Interviewer: The target is the Fe2+ transport system protein FeoA from Eubacteriales.

Target sequence: MLLSLAPLGDVHQVKAIWAGDKVKNALEEAGITVDCELVVVLRPCEDSLIVRVKDKRIAISGALARKIIV

Starting antibody Fv: VH: QVQLVQSGAEVKKPGASVKVSCKASGYTFTDYFMHWVRQAPGQGLEWMGRIDPDDNDKKYAPRLQDRVTMTRDTSTSTVYMELSSLRSEDTAVYYCARSDPEYGMDYWGQGTTVTVSS VL: DVVMTQSPLSLPVTLGQPASISCKSSQSLLTRHGPTFLHWFQQRPGQSPRRLIYKVSERSSGVPDRFSGSGSGTDFTLKISRVEAEDVGVYYCMQDNPKSATFGQGTRLEIK

The two are predicted to dock like this:
Amino acid sequence: MLLSLAPLGDVHQVKAIWAGDKVKNALEEAGITVDCELVVVLRPCEDSLIVRVKDKRIAISGALARKIIV
Amino acid sequence: QVQLVQSGAEVKKPGASVKVSCKASGYTFTDYFMHWVRQAPGQGLEWMGRIDPDDNDKKYAPRLQDRVTMTRDTSTSTVYMELSSLRSEDTAVYYCARSDPEYGMDYWGQGTTVTVSS
Amino acid sequence: DVVMTQSPLSLPVTLGQPASISCKSSQSLLTRHGPTFLHWFQQRPGQSPRRLIYKVSERSSGVPDRFSGSGSGTDFTLKISRVEAEDVGVYYCMQDNPKSATFGQGTRLEIK
């Protein structure tokens, strides 16, 4: 499923990232890679997610969340 | 309803360029990739490339990357494909198709016939 | 580049009989933990292509259950359990990944 549709609170594993190279590299530097585990902890608005990866909280736009498969 | 409406047929001479448009409606334009796929007469489908309208990221087929340019205008929800240095072999129907990573190309435009002749 | 090879390229079939189309990739399409991005398209005469099957085996909305997809790795199959007149057209497999997409050559299905 696309990360944009993932339920709050569940642990999800990243299966693929379809973002462009610059954005993909930024995600990887933040700890979001294929096979990593993350939890959607908050949706502040319709087009924004906050995920937890290990001990970090990372804000992801709705458009970017549609490029991450969990 | 999702619609992809393409520009009209084009007739070009060898060496010219063509720019085909694809106007999207009925969905959030920046949420989906847009592909261009062409089909020469009596031939199969050939993927030309795709653009991500959100961040303007582009991937082109290696055979065409030196001659193809894809652009978008988010204010009009329109993508463009420009093919330069046209040859007779570029005579084809050109399709746009939207996608996302999980579901592939779910909606296609009506096609634009481009004819390259002396 | 991933090359997709379909067989047969021409498939005459009797109404009501099954049909089977093979698609083979030059590289494995297995992902470690994710789906295989292998899709099937139908192009009826004079029309734009439409998606039939996505992710190997998932039918698109409105596609009859007589269409089924299967396979893994490099070998994939589209089956039609009982061919109907409306099934005439060309069928394409396609692999999709973050960098590119490639189509097979197409299989022309005809009623004999």

All structures and binding outcomes here are computer predictions, not measurements.

With each chain numbered sequentially, what does VH D52E do?

Designer: VH D52, in CDR-H2, forms a salt bridge with K67 on a target helix. The variant ranks lower, and its placement on the target is uncertain. Glutamate keeps the charge, so its extra length may be the problem.

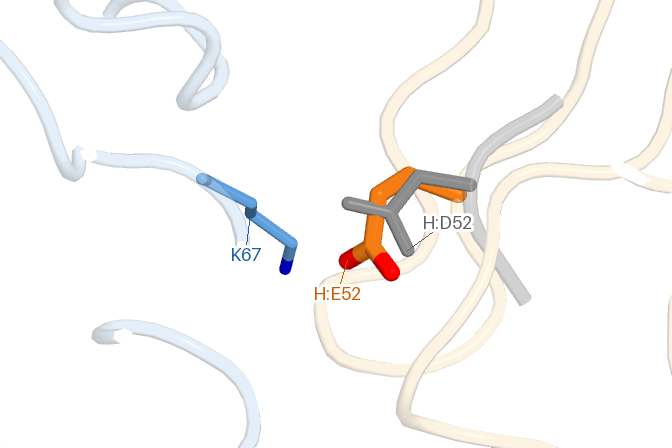
VH D52E beside target K67, with the old side chain gray, the new one orange and the target's residues blue. Here and below, any dashes link polar atoms that lie close in one sampled model; some don't hold up in repeat predictions, and the text doesn't count them.

Interviewer: What about VH F33N?

Designer: This CDR-H1 phenylalanine rests against W18 in a target loop. With asparagine, the modelled interaction gets much weaker, and no reliable bound arrangement emerges. A small polar amide probably cannot replace an aromatic ring against tryptophan.

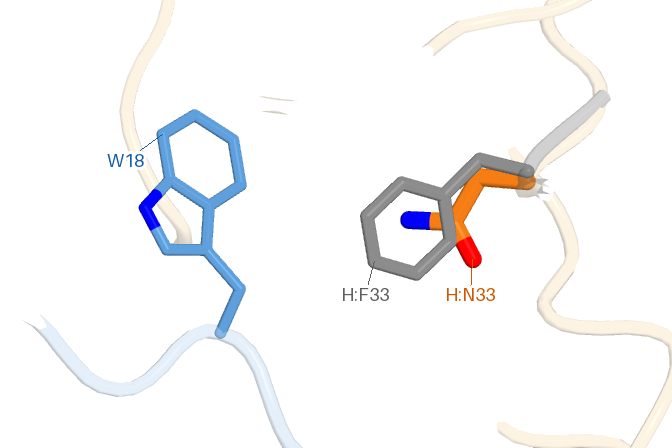
VH F33N laid onto the earlier design's pose, with target W18.

Interviewer: And VH E102D, in CDR-H3?

Designer: VH E102 touches target M1 and hydrogen-bonds to its backbone. The prediction is about the same, so glutamate stays. Aspartate loses the hydrogen bond but touches target M1 and L2, which may compensate.

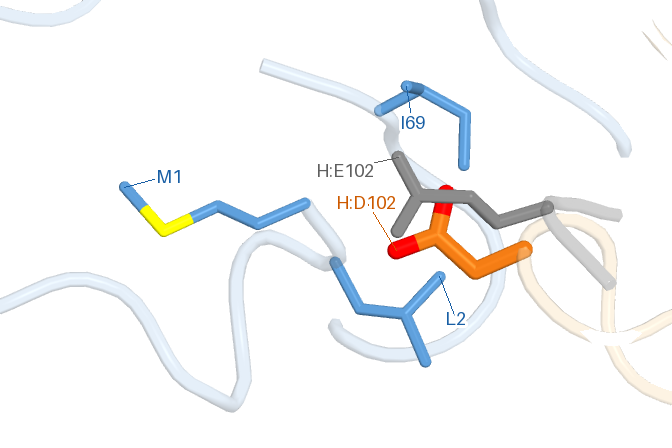
VH E102D with target M1, L2 and I69.

Interviewer: How does VH E102M compare?

Designer: It replaces the same glutamate at target M1, ranks about level and is not kept. Methionine lies against target L2 and I69, while VH D55 gains contact with target V23 and VL H33 with target K15. Neither the charge nor the hydrogen bond at VH 102 seems essential.

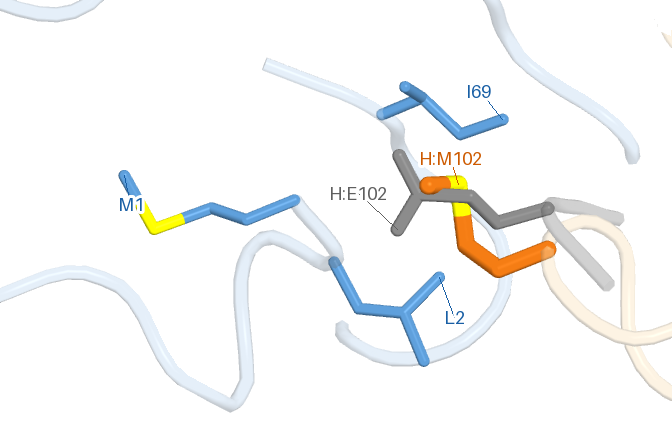
VH E102M with target M1, L2 and I69.

Interviewer: What happens with VH Y32Q?

Designer: This CDR-H1 tyrosine leans on R66 in the target helix and hydrogen-bonds to it. The mutation is predicted to impair binding. Glutamine makes no lasting contact, and the backbone hydrogen bond between VH D31 and target R66 also disappears. In this parent sequence, the ring may help position the loop.

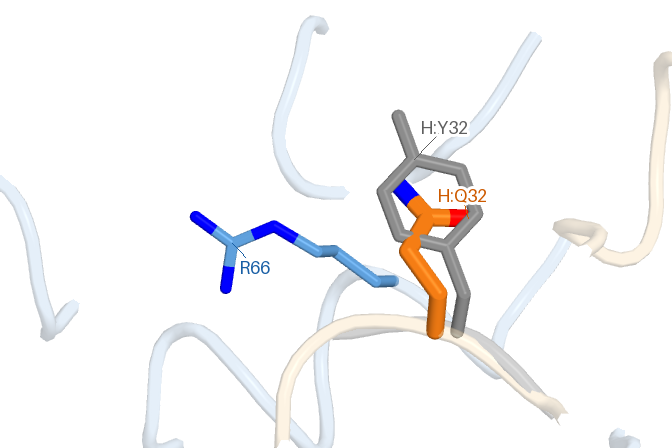
VH Y32Q with target R66.

Interviewer: And VH D52F?

Designer: It removes the aspartate paired with target K67 and comes out behind in the prediction. There is no dependable structure to inspect, but phenylalanine cannot form a salt bridge. Taken with glutamate, this suggests that both negative charge and short reach matter here.

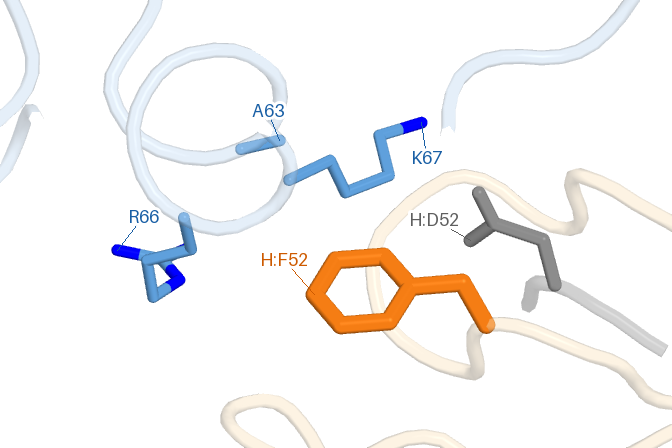
VH D52F with target A63, R66 and K67.

Interviewer: What does VL P98I do?

Designer: VL P98, in CDR-L3, sits against target W18. The variant is a far poorer predicted binder, with no trustworthy placement. Isoleucine is also nonpolar, so proline's compact ring or its restraint on the backbone is probably what counts.

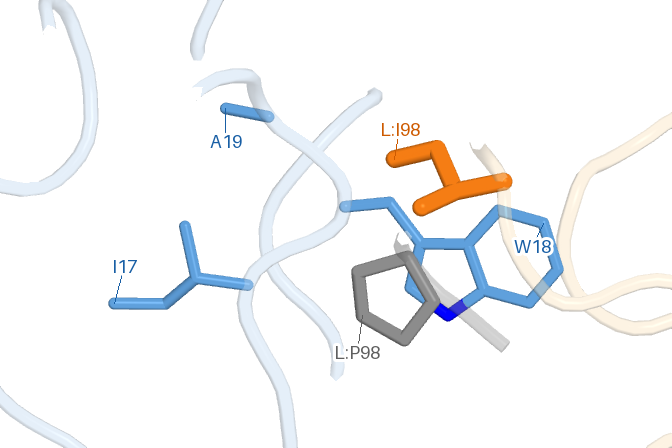
VL P98I with target I17, W18 and A19.

Interviewer: How about VH D31F?

Designer: VH D31, in CDR-H1, touches target R66 and makes a backbone hydrogen bond to it. The variant ranks higher and becomes the parent sequence. Phenylalanine preserves those interactions and also covers target G62 and A63. Such small helix residues likely leave a shallow surface that suits a flat ring.

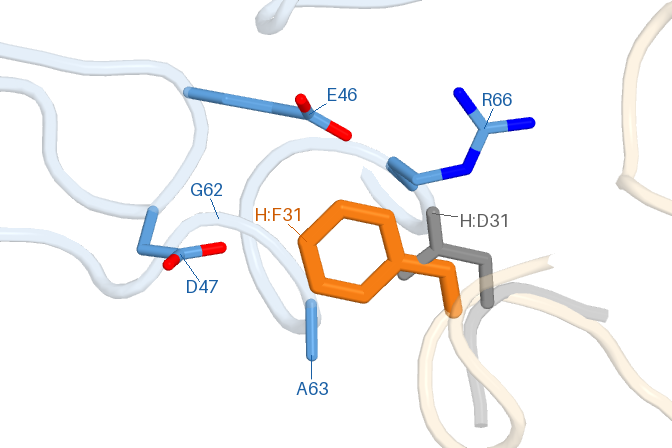
VH D31F with target E46, D47, G62, A63 and R66.

Interviewer: What does VH F31L change?

Designer: It replaces the ring spanning target G62, A63 and R66, and the modelled interaction gets weaker. Leucine retains target A63, R66 and the backbone hydrogen bond but loses G62. Being hydrophobic is apparently insufficient without the ring's breadth.

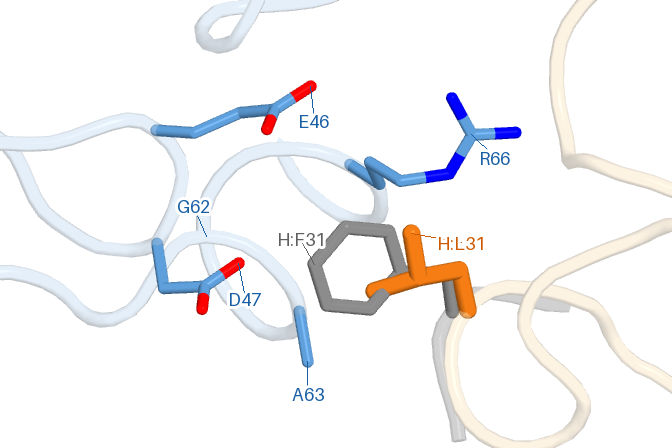
VH F31L with target E46, D47, G62, A63 and R66.

Interviewer: And VH F31S?

Designer: Starting from the same ring on that helix, this also ranks lower, so phenylalanine stays. Serine keeps only the backbone hydrogen bond to target R66, which points to side-chain packing as phenylalanine's advantage.

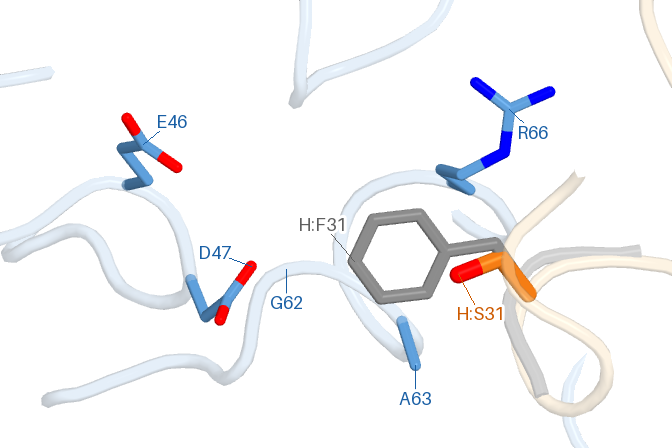
VH F31S with target E46, D47, G62, A63 and R66.

Interviewer: What about VL R32Q?

Designer: This CDR-L1 arginine forms a salt bridge with D35 on a target strand. Predicted binding is essentially unchanged, and the parent sequence keeps arginine. Glutamine has no persistent contact, so the bridge probably adds little, as is common for charge pairs exposed to water.

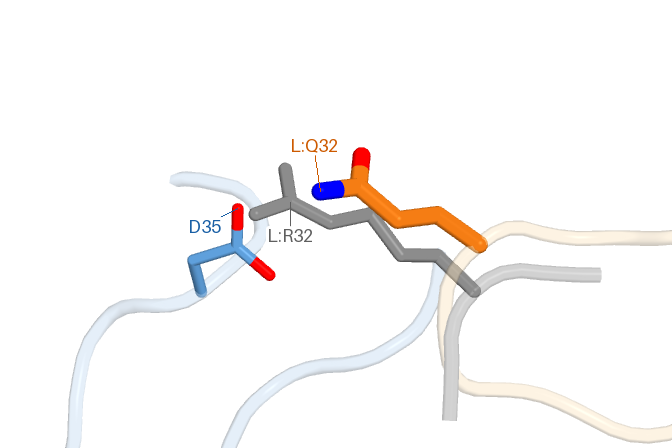
VL R32Q with target D35.

Interviewer: How does VH D55E fare?

Designer: VH D55, in CDR-H2, touches target V23 and pairs with target K67. The mutation is predicted to improve binding and is carried forward. Glutamate keeps both interactions, adds contact with target A19 and hydrogen-bonds to the backbone of target G20. Its extra methylene plausibly lets it reach that loop without leaving the lysine.

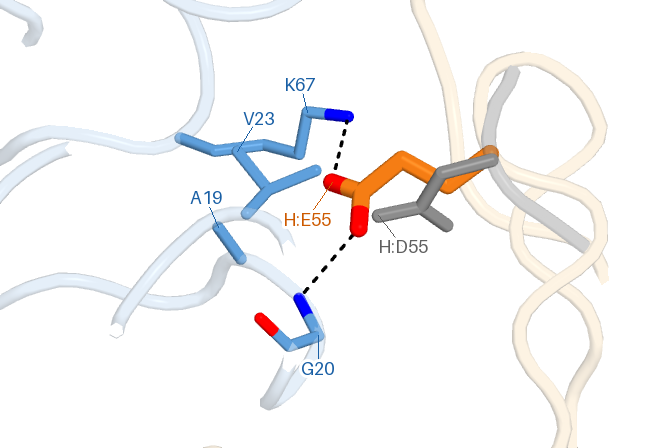
VH D55E with target A19, G20, V23 and K67.

Interviewer: And VH D100L?

Designer: In the current parent sequence, this CDR-H3 aspartate touches target L2 and forms a salt bridge with target R66. Leucine comes out ahead in the prediction and is kept. It nestles against both residues. Elsewhere, VH F31 gains contact with target D47, VH E102 with target I69, and VH Y103 with target L2.

Meanwhile, target R66 loses the salt bridge, the backbone hydrogen bond from VH F31, and both its packing and its hydrogen bond with VH Y32. Broader packing seems to outweigh those losses, perhaps helped by leucine being easier to remove from water than a charged group.

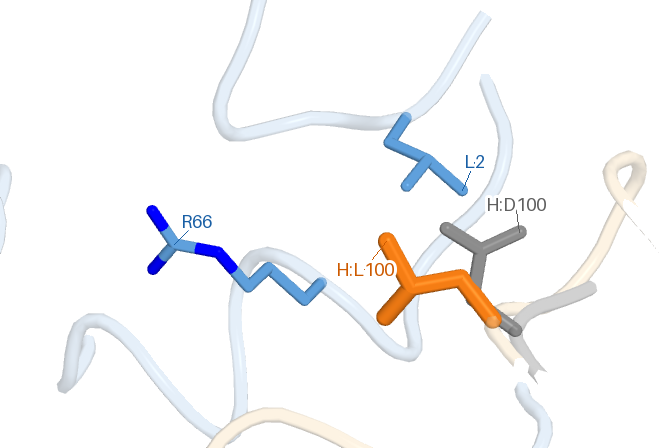
VH D100L with target L2 and R66.

Interviewer: What happens with VL N97V?

Designer: This CDR-L3 asparagine only grazes target W18. The variant ranks about the same and is not adopted. Valine is just as peripheral, which may explain the indifference, although VH P101 loses contact with target L2.

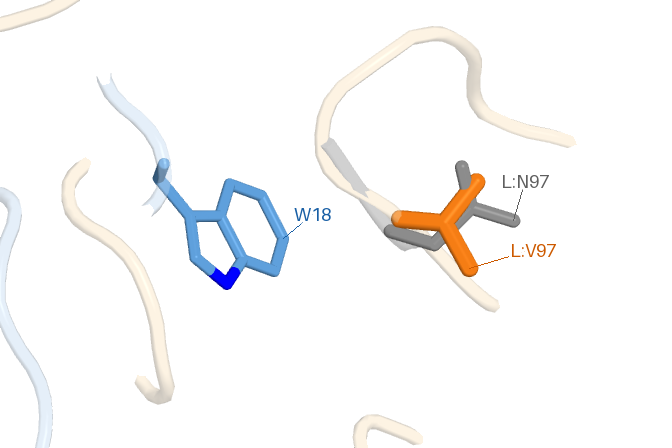
VL N97V with target W18.

Interviewer: And VH F31V?

Designer: By now VH F31 touches target E46 and D47 in a loop, as well as G62, A63 and R66. The variant is a poorer predicted binder. Valine reaches only target R66, and VH D54 loses target A63 while VH D57 gains target G20. Valine appears too short to span the patch.

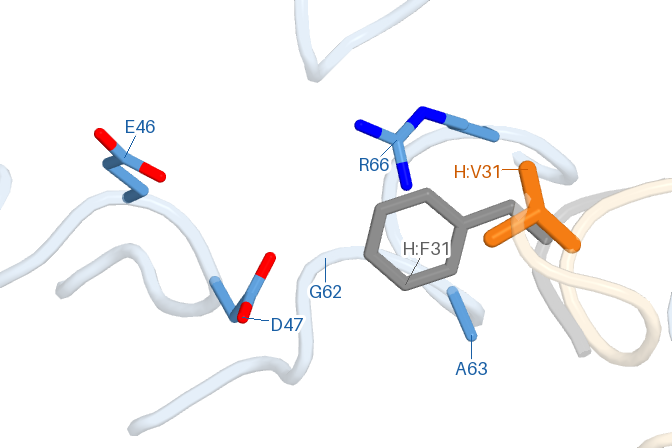
VH F31V with target E46, D47, G62, A63 and R66.

Interviewer: Which design ranks highest overall?

Designer: The one carrying VH D31F/D55E/D100L, with VL unchanged. It is a far better predicted binder than the start, and its interface is modelled with confidence.

Its sequence: VH: QVQLVQSGAEVKKPGASVKVSCKASGYTFTFYFMHWVRQAPGQGLEWMGRIDPDENDKKYAPRLQDRVTMTRDTSTSTVYMELSSLRSEDTAVYYCARSLPEYGMDYWGQGTTVTVSS VL: DVVMTQSPLSLPVTLGQPASISCKSSQSLLTRHGPTFLHWFQQRPGQSPRRLIYKVSERSSGVPDRFSGSGSGTDFTLKISRVEAEDVGVYYCMQDNPKSATFGQGTRLEIK

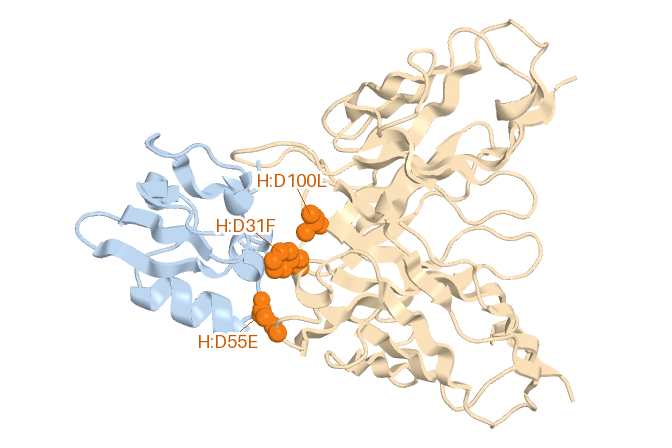
The whole final complex, with the target pale blue, the binder pale orange and the side chains of VH D31F/D55E/D100L as orange spheres.

Interviewer: What does this target want from a binder?

Designer: The predictions favor rings around target W18, supplied by VH F33, VH P101, VL F37 and VL P98. Around target K67 they favor acids, with VH D52, D54 and E55 forming salt bridges. Length depends on the position: aspartate is preferred at VH 52 and glutamate at VH 55.

They also favor a broad aromatic side chain at VH 31, over target G62 and A63, and nonpolar leucine at VH 100, against target L2 and R66. VH 102, VL 32 and VL 97 tolerate the mutations tried.

The predictions argue most strongly against replacing the rings with asparagine at VH 33 or isoleucine at VL 98. They also discourage shrinking VH 31, enlarging VH 52 or putting glutamine at VH 32, though that last result comes from a parent sequence whose tyrosine still touches the target. Salt bridges need judging individually: the favored design keeps those to target K67 but trades the one to target R66 for packing.